# Fitting a minibinder to a clostridial DUF3788 protein

The surface covered here belongs to a DUF3788 domain-containing protein from Clostridia. It is a stretch of β-strands and neighbouring loops, where exposed aromatic and aliphatic side chains lie among lysines and acidic residues. A 74-residue minibinder meets it mainly with two helices and the loop between them.

Target sequence: MTELERVSHETMVFMRGKYRLDEMGDGKDELKFRQGKKTLLTVYTREDRFDFMIIFGKAEREAFETRREEFSPWVREVYDGSKTYHDGKWMMFGVDSVKRLEEIKPLILMKKRPNRKPPLEEKDFADGQRFAIHTDSYTADEITQAIL

Starting binder: MKLTESQKAMIIIKALDKLIKKLEKKGKKVDYDEGLFEQIFNEGVDLAFDFMKKLGKEGKELYEKIKKLLEELQ

Predicted starting complex, target first:
């Protein structure tokens, strides 16, 4: 399994294991993990990496500043360099390794507390979970049924 | 060059941000719900077009410019 395949697999395990989310692909390179009309995480497939986009509203920015030292230097650098609009800070993380994925998981957890009860772990998933649903959208119930 | 819906949304969000800032510097109050830009990104560009049209002359001018730009980038 390549490093990018590892990143893809571990992202799917993390997102589907911790959250009940809809997943919405655009038929090209984009996968959105959504709760209703809100997107928790958007992932773009590139040739040599994934770009992870996370948007922080005011409450999440305030929480980040309180807990800044809990994040890696790379995460802090991207956060500090990201544009803030009136209604959010739009962060884009280039992820080409499991190490980088692990560094951004705390941001996802800060944006939304896990809501799958009980959570699923890697052992509960078939091998080779990937960003393979670029052409379709799936509800949280459909994702759960496909896992279990 | 073929733009995704999210790339179109980001072009529009950046343009709206500039327009709103310009209008606010002129003393106009621009009323919109917190999270509008995230909602445009999540739900699509038509929501942004509806909002632009409500911003009066400058908003309608921006709408026409953006519509033309996106057609040229198809």
């Amino acid at each position: 399994m390549t490093e990018l395949e590892r990143v893809s697999h571990e992202t799917m395990v993390f997102m589907r294991g911790k959250y009940r989310l809809d997943e919405m692909g655009d038929g090209k390179d984009e996968l959105k993990f959504r709760q209703g009309k809100k997107t928790l995480l958007t992932v773009y497939t590139r040739e040599d990496r994934f770009d992870f986009m996370i948007i922080f509203g005011k409450a999440e920015r305030e929480a980040f500043e309180t807990r800044r030292e809990e994040f890696s230097p790379w995460v802090r650098e991207v956060y500090d360099g990201s544009k803030t609009y009136h209604d959010g800070k739009w962060m884009m993380f280039g992820v080409d390794s499991v190490k980088r994925l692990e560094e951004i998981k705390p941001l996802i957890l800060m944006k939304k507390r896990p809501n799958r009860k009980p959570p699923l772990e890697e052992k509960d998933f078939a091998d080779g979970q990937r960003f393979a649903i670029h052409t379709d959208s799936y509800t949280a119930d459909e994702i759960t049924q496909a896992i279990l | 060059m073929k733009l995704t819906e999210s790339q179109k949304a980001m072009i529009i969000i950046k343009a709206l941000d500039k327009l709103i800032k310009k209008l606010e510097k002129k003393g106009k109050k621009v009323d919109y719900d917190e999270g509008l830009f995230e909602q445009i990104f999540n739900e699509g560009v038509d929501l942004a077009f509806d909002f632009m049209k409500k911003l009066g002359k400058e908003g309608k001018e921006l709408y026409e410019k953006i519509k033309k730009l996106l057609e040229e980038l198809q």

Every structure and outcome here is a model prediction, and experiments could tell a different story.

At the start, the binder's first helix lays M10, I13, K14 and D17 against the target's Y85. From the second helix, binder F41 rests on target K32, M53 and W90. Each round tests substitutions on the incumbent, the best design so far.

## The second helix and its approach

Round 1 combines F37M and E38M, and the flag is a predicted loss of affinity. In the incumbent, F37 lies against target Y85 and D87, while E38 touches target I55 and forms a salt bridge with K111. Methionine cannot supply that charge pair, but the variant has no reliable pose in which to check the consequences.

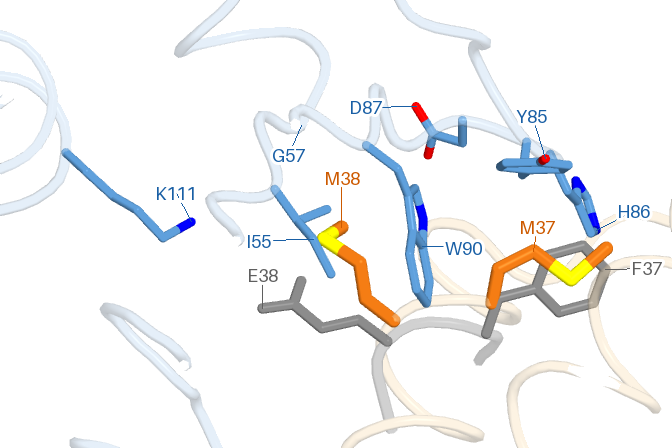
F37M and E38M near target I55, Y85, D87 and K111, with old side chains in gray, new ones in orange and target residues in blue. Only one of the repeated predictions is pictured each time, with dashes for its possible hydrogen bonds; the text follows the consensus of the predictions, so the two can differ.

If F37M comes with N42S instead, as in round 2, the predicted verdict is improvement, and both are carried forward. M37 keeps phenylalanine's contacts, including a backbone hydrogen bond to target D87. N42 hydrogen-bonded to target T39 and the backbone of K37. The shorter serine bonds to T39 and its backbone, and its own backbone bonds to target R34. Elsewhere, binder S6 gains a hydrogen bond to target K32, and binder K21 no longer sits near the like-charged target K83. Neither substitution can take sole credit, but M37's presence here points to E38M as the likelier problem in round 1.

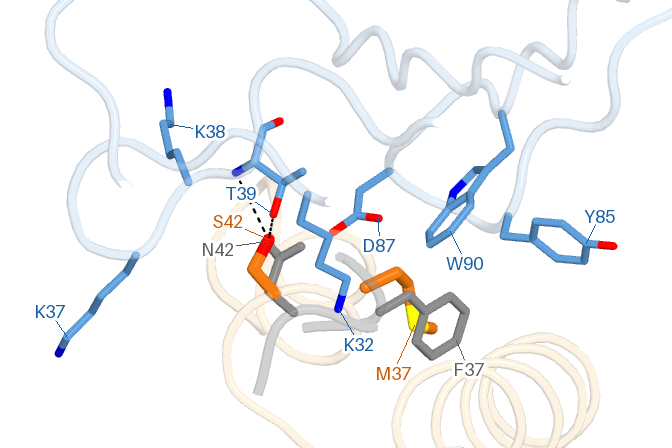
F37M and N42S with target K37, T39, Y85 and D87.

Round 3 tries E34Y, and of the two designs, the incumbent is by far the better predicted binder. E34, in the binder's loop, hydrogen-bonds to the backbone of target K58. A bulky, neutral ring may be unable to reproduce that bond, although the variant's placement is too uncertain to tell.

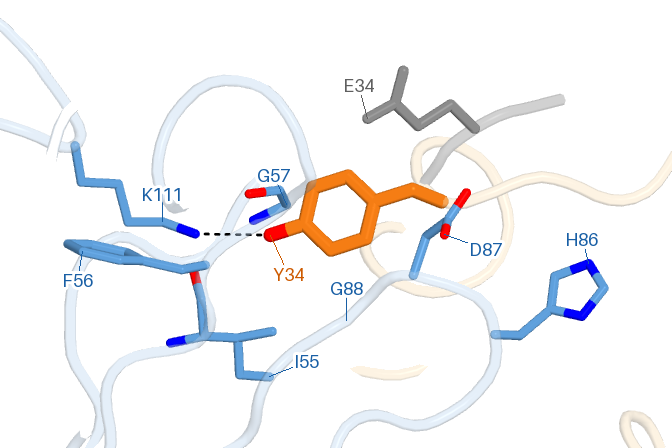
E34Y beside target F56, G57 and D87.

## Around the target's Y85 and H86

Round 4 pairs K14R with D17E and is flagged for a large predicted affinity loss. Both original residues lean on target Y85, and D17 also hydrogen-bonds to the backbone of H86. The charges are preserved, yet no convincing complex emerges, so side-chain length and shape may matter here.

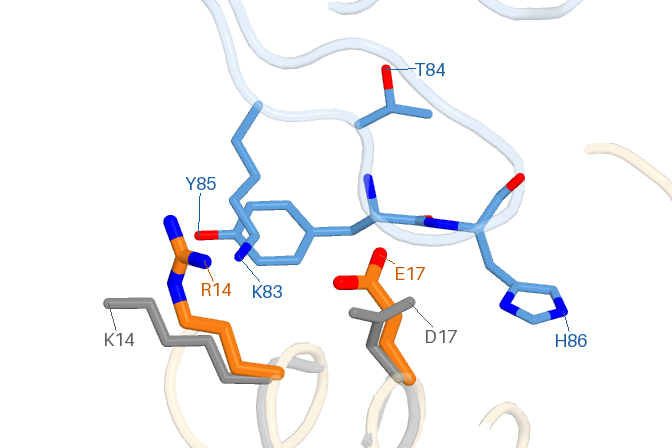
K14R and D17E, overlaid on the earlier design's pose, near target K83, Y85 and H86.

With M10G and D17E in round 5, the computed verdict is severe impairment, with no dependable docking. M10 covers target Y85 and W90, and glycine removes that hydrophobic surface while tending to loosen a helix. D17E is now in two losing pairs, which makes it suspect without isolating it.

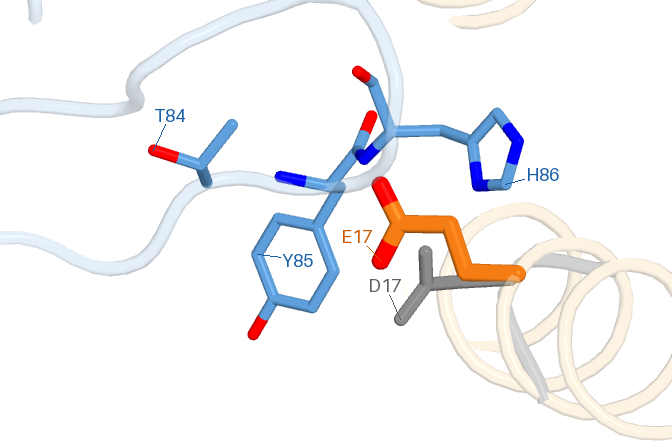
D17E, overlaid on the earlier design's pose, beside target T84, Y85 and H86.

Round 6 introduces K2R and Y32F, and the incumbent is expected to bind much better. Binder K2 only grazes target K28, whereas Y32 rests on target H86 and D87 and hydrogen-bonds to H86. Phenylalanine lacks the hydroxyl, but with two changes and an unresolved pose, the cause stays open.

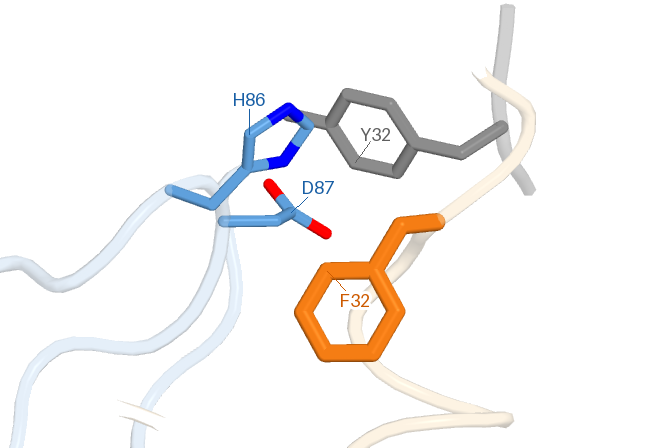
Y32F next to target H86 and D87.

## The hydrophobic patch and its rim

Round 7, M37F with F41Y, draws a flag for a steep predicted drop in affinity. Position 37 reverts to a residue that the starting design accommodated, so suspicion falls on F41Y. It would bring a polar hydroxyl to the ring that sits on target M53 and W90, though the model cannot settle on an arrangement.

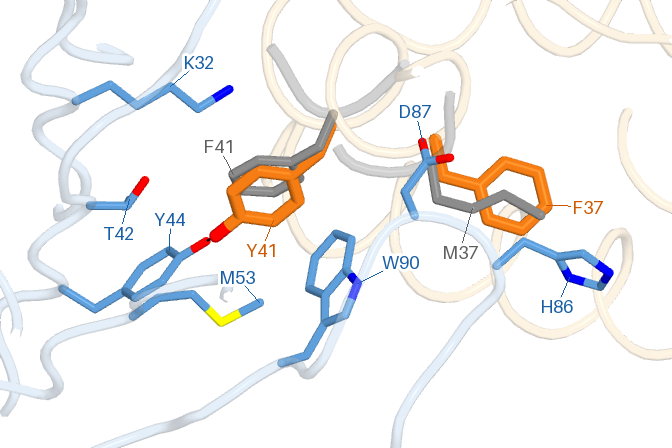
M37F and F41Y among target K32, M53, D87 and W90.

If G35F is introduced in round 8, binding is predicted to suffer badly, and the pose becomes uncertain. G35 hydrogen-bonds through its backbone to target D87 just before the second helix begins. Glycine permits tight turns and close approaches, either of which a phenyl ring could obstruct.

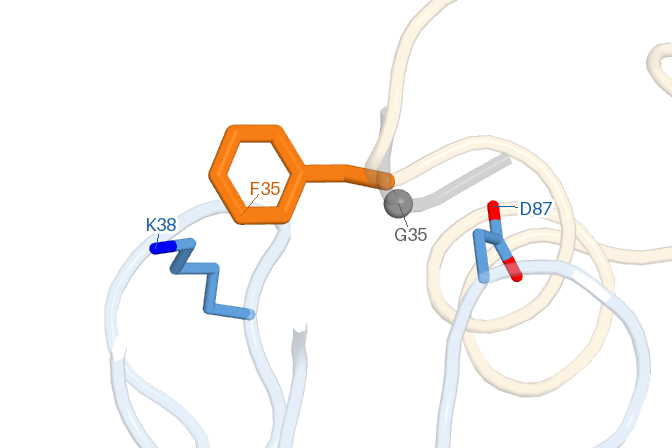
G35F, overlaid on the earlier design's pose, near target K38 and D87.

Round 9 sets I13E and E43Q against the incumbent, which is much the stronger modelled binder. I13 nestles against target Y85 and W90, and E43 touches target K37. The variant offers no trustworthy contacts to compare, but a carboxylate against two aromatic rings seems the more costly change.

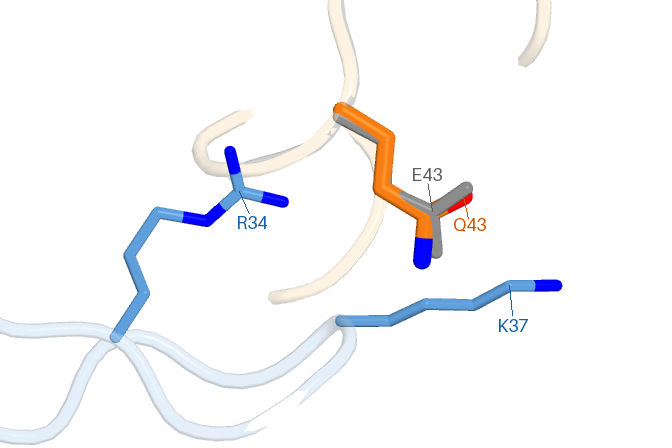
E43Q, overlaid on the earlier design's pose, beside target R34 and K37.

## Along the target's strands

Round 10 brings T4S and S42W, flagged for a major predicted affinity loss. Binder T4 merely brushes target D26 and K28, while S42 makes hydrogen bonds with target R34 and T39. The variant finds no clear docking, and tryptophan is plausibly too large for serine's niche.

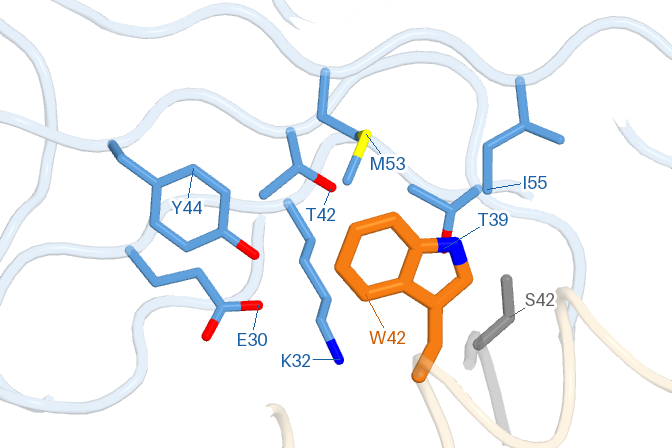
S42W among target K32, T39, M53 and I55.

With K14R and S42R in round 11, the predicted verdict is heavy impairment, again without a credible pose. One arginine alters the contact with target Y85. The other replaces serine's compact hydroxyl with a long cation near target R34 and K37. Crowding and repulsion are both possible, but K14R also featured in an earlier loss, so the blame cannot be divided.

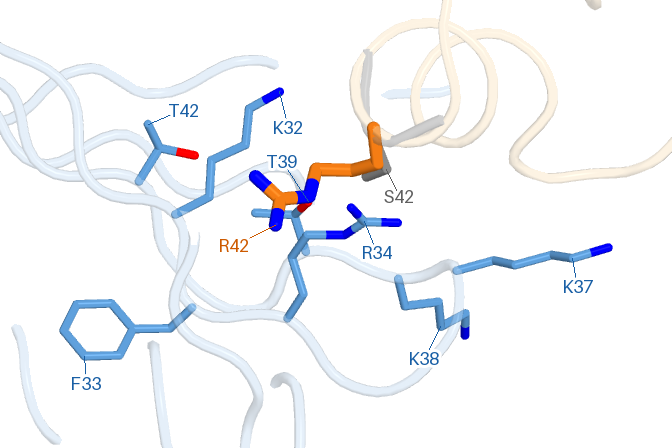
S42R, overlaid on the earlier design's pose, near target R34, K37 and T39.

Round 12 tests K2N with Y32L, and the better predicted binder is the incumbent. N2 has no lasting target contact. L32 still touches target H86 but gives up tyrosine's hydrogen bond and its contact with D87, while binder M10 slips off target Y85. This thinner coverage may contribute to the loss.

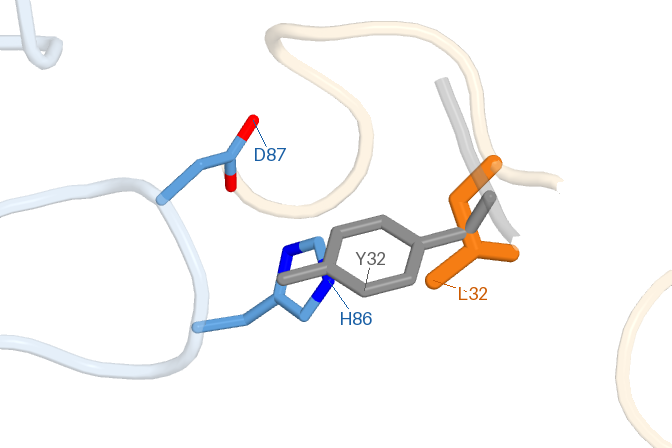
Y32L beside target H86 and D87.

Round 13 joins S6A to F41L, and the flag is a large expected loss of affinity. Alanine cannot make S6's side-chain hydrogen bonds to target E30 and K32. Leucine offers less flat surface than F41 to target M53 and W90. Either could explain why the binder no longer docks convincingly.

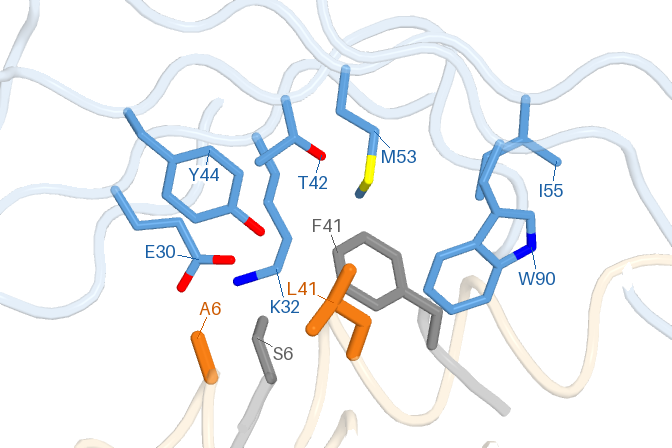
S6A and F41L with target E30, K32, M53 and W90.

## The connecting loop and second helix

If E34D and L36Q are introduced in round 14, the modelled verdict is sharp impairment, with the placement left in doubt. Aspartate may be too short for E34's bond to the backbone of target K58. L36 bonds to target D87 through its backbone, so a polar glutamine might act indirectly, by unsettling the start of the helix.

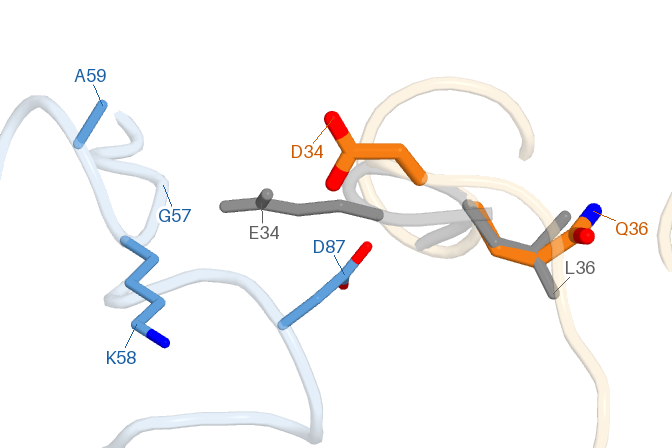
E34D and L36Q near target K58 and D87.

Round 15 offers Y32K and E43V, and the variant is the better predicted binder, so both join the incumbent. The new lysine makes no consistent target contact, giving up tyrosine's hold on H86 and D87. V43 touches target K37 as glutamate did, while binder Q39 gains a contact with target K37 and binder E38 with target K38. Those additions may help, but neither substitution is tested alone. Tyrosine's hydrogen bond is evidently dispensable here, so its loss does not fully explain rounds 6 and 12.

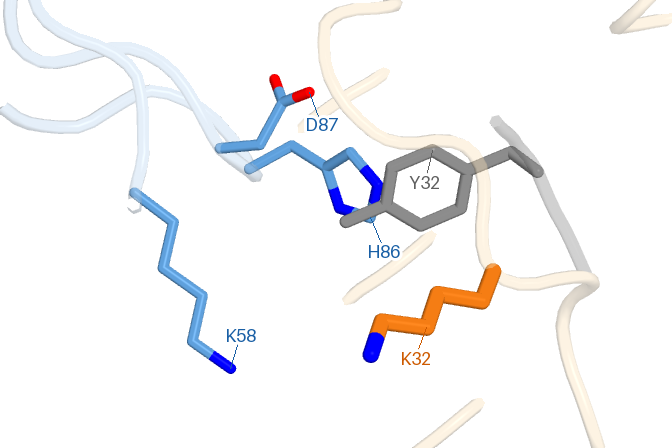
Y32K with target K58, H86 and D87.

Round 16 tries F41I alone and is flagged for a large predicted affinity loss, with no well-defined complex. F41 now spans target K32, M53, I55 and W90. Isoleucine is hydrophobic too, but smaller and branched near the backbone. Together with the tyrosine and leucine variants, this suggests that the patch suits a plain phenyl ring.

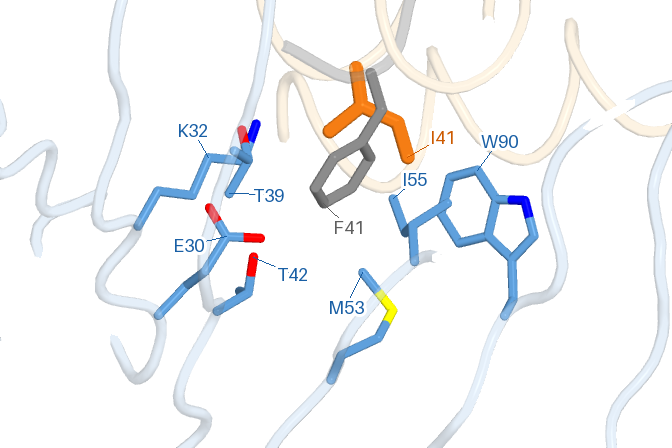
F41I, overlaid on the earlier design's pose, among target K32, M53, I55 and W90.

With L36I in round 17, the predicted verdict is a large improvement, and the substitution is kept. Position 36 makes the same backbone hydrogen bond to target D87 as before. The gains lie in the loop, where binder V30 now touches target H86 and the backbone of binder D31 hydrogen-bonds to it. Isoleucine's branching may reposition the loop, apparently outweighing the return of binder K21 to the vicinity of target K83.

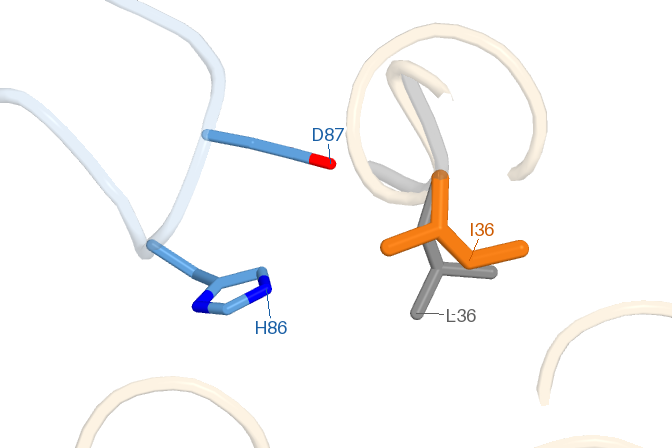
L36I beside target H86 and D87.

## The whole interface

The best design overall comes from round 17 and carries Y32K, L36I, F37M, N42S and E43V. It is predicted to bind far better than the starting design, with a confidently modelled interface.

Final binder: MKLTESQKAMIIIKALDKLIKKLEKKGKKVDKDEGIMEQIFSVGVDLAFDFMKKLGKEGKELYEKIKKLLEELQ

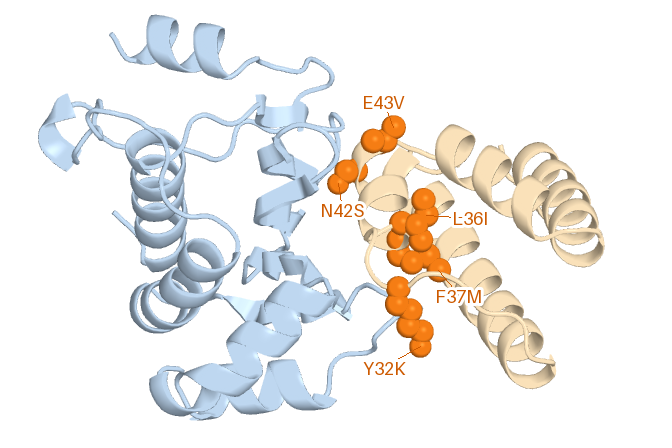
The final complex, with the target in pale blue, the binder in pale orange and side chains that differ from the start as orange spheres.

The predictions favor a hydrophobic centre, with phenylalanine at binder position 41 over target M53, I55 and W90, and binder M10, I13 and M37 against target Y85 and W90. They also favor backbone hydrogen bonds to target D87 from binder positions 35 to 37, with glycine at 35 and isoleucine at 36. The binder's loop lies against target H86, and position 32 need not be aromatic.

Around the rim, the favored design has small hydroxyl side chains at binder positions 6 and 42, facing target E30 and K32, and T39, respectively. It keeps binder K14 and D17 on target Y85, glutamate at 34, and binder E38 paired with target K111, while V43 rests on target K37.

The clearest things to avoid, each tested alone, are aromatic rings at binder positions 34 and 35 and isoleucine at 41. Paired substitutions add more tentative warnings against bulk at 42, charge at 13, glycine at 10, a longer acid at 17 and loss of the acid at 38.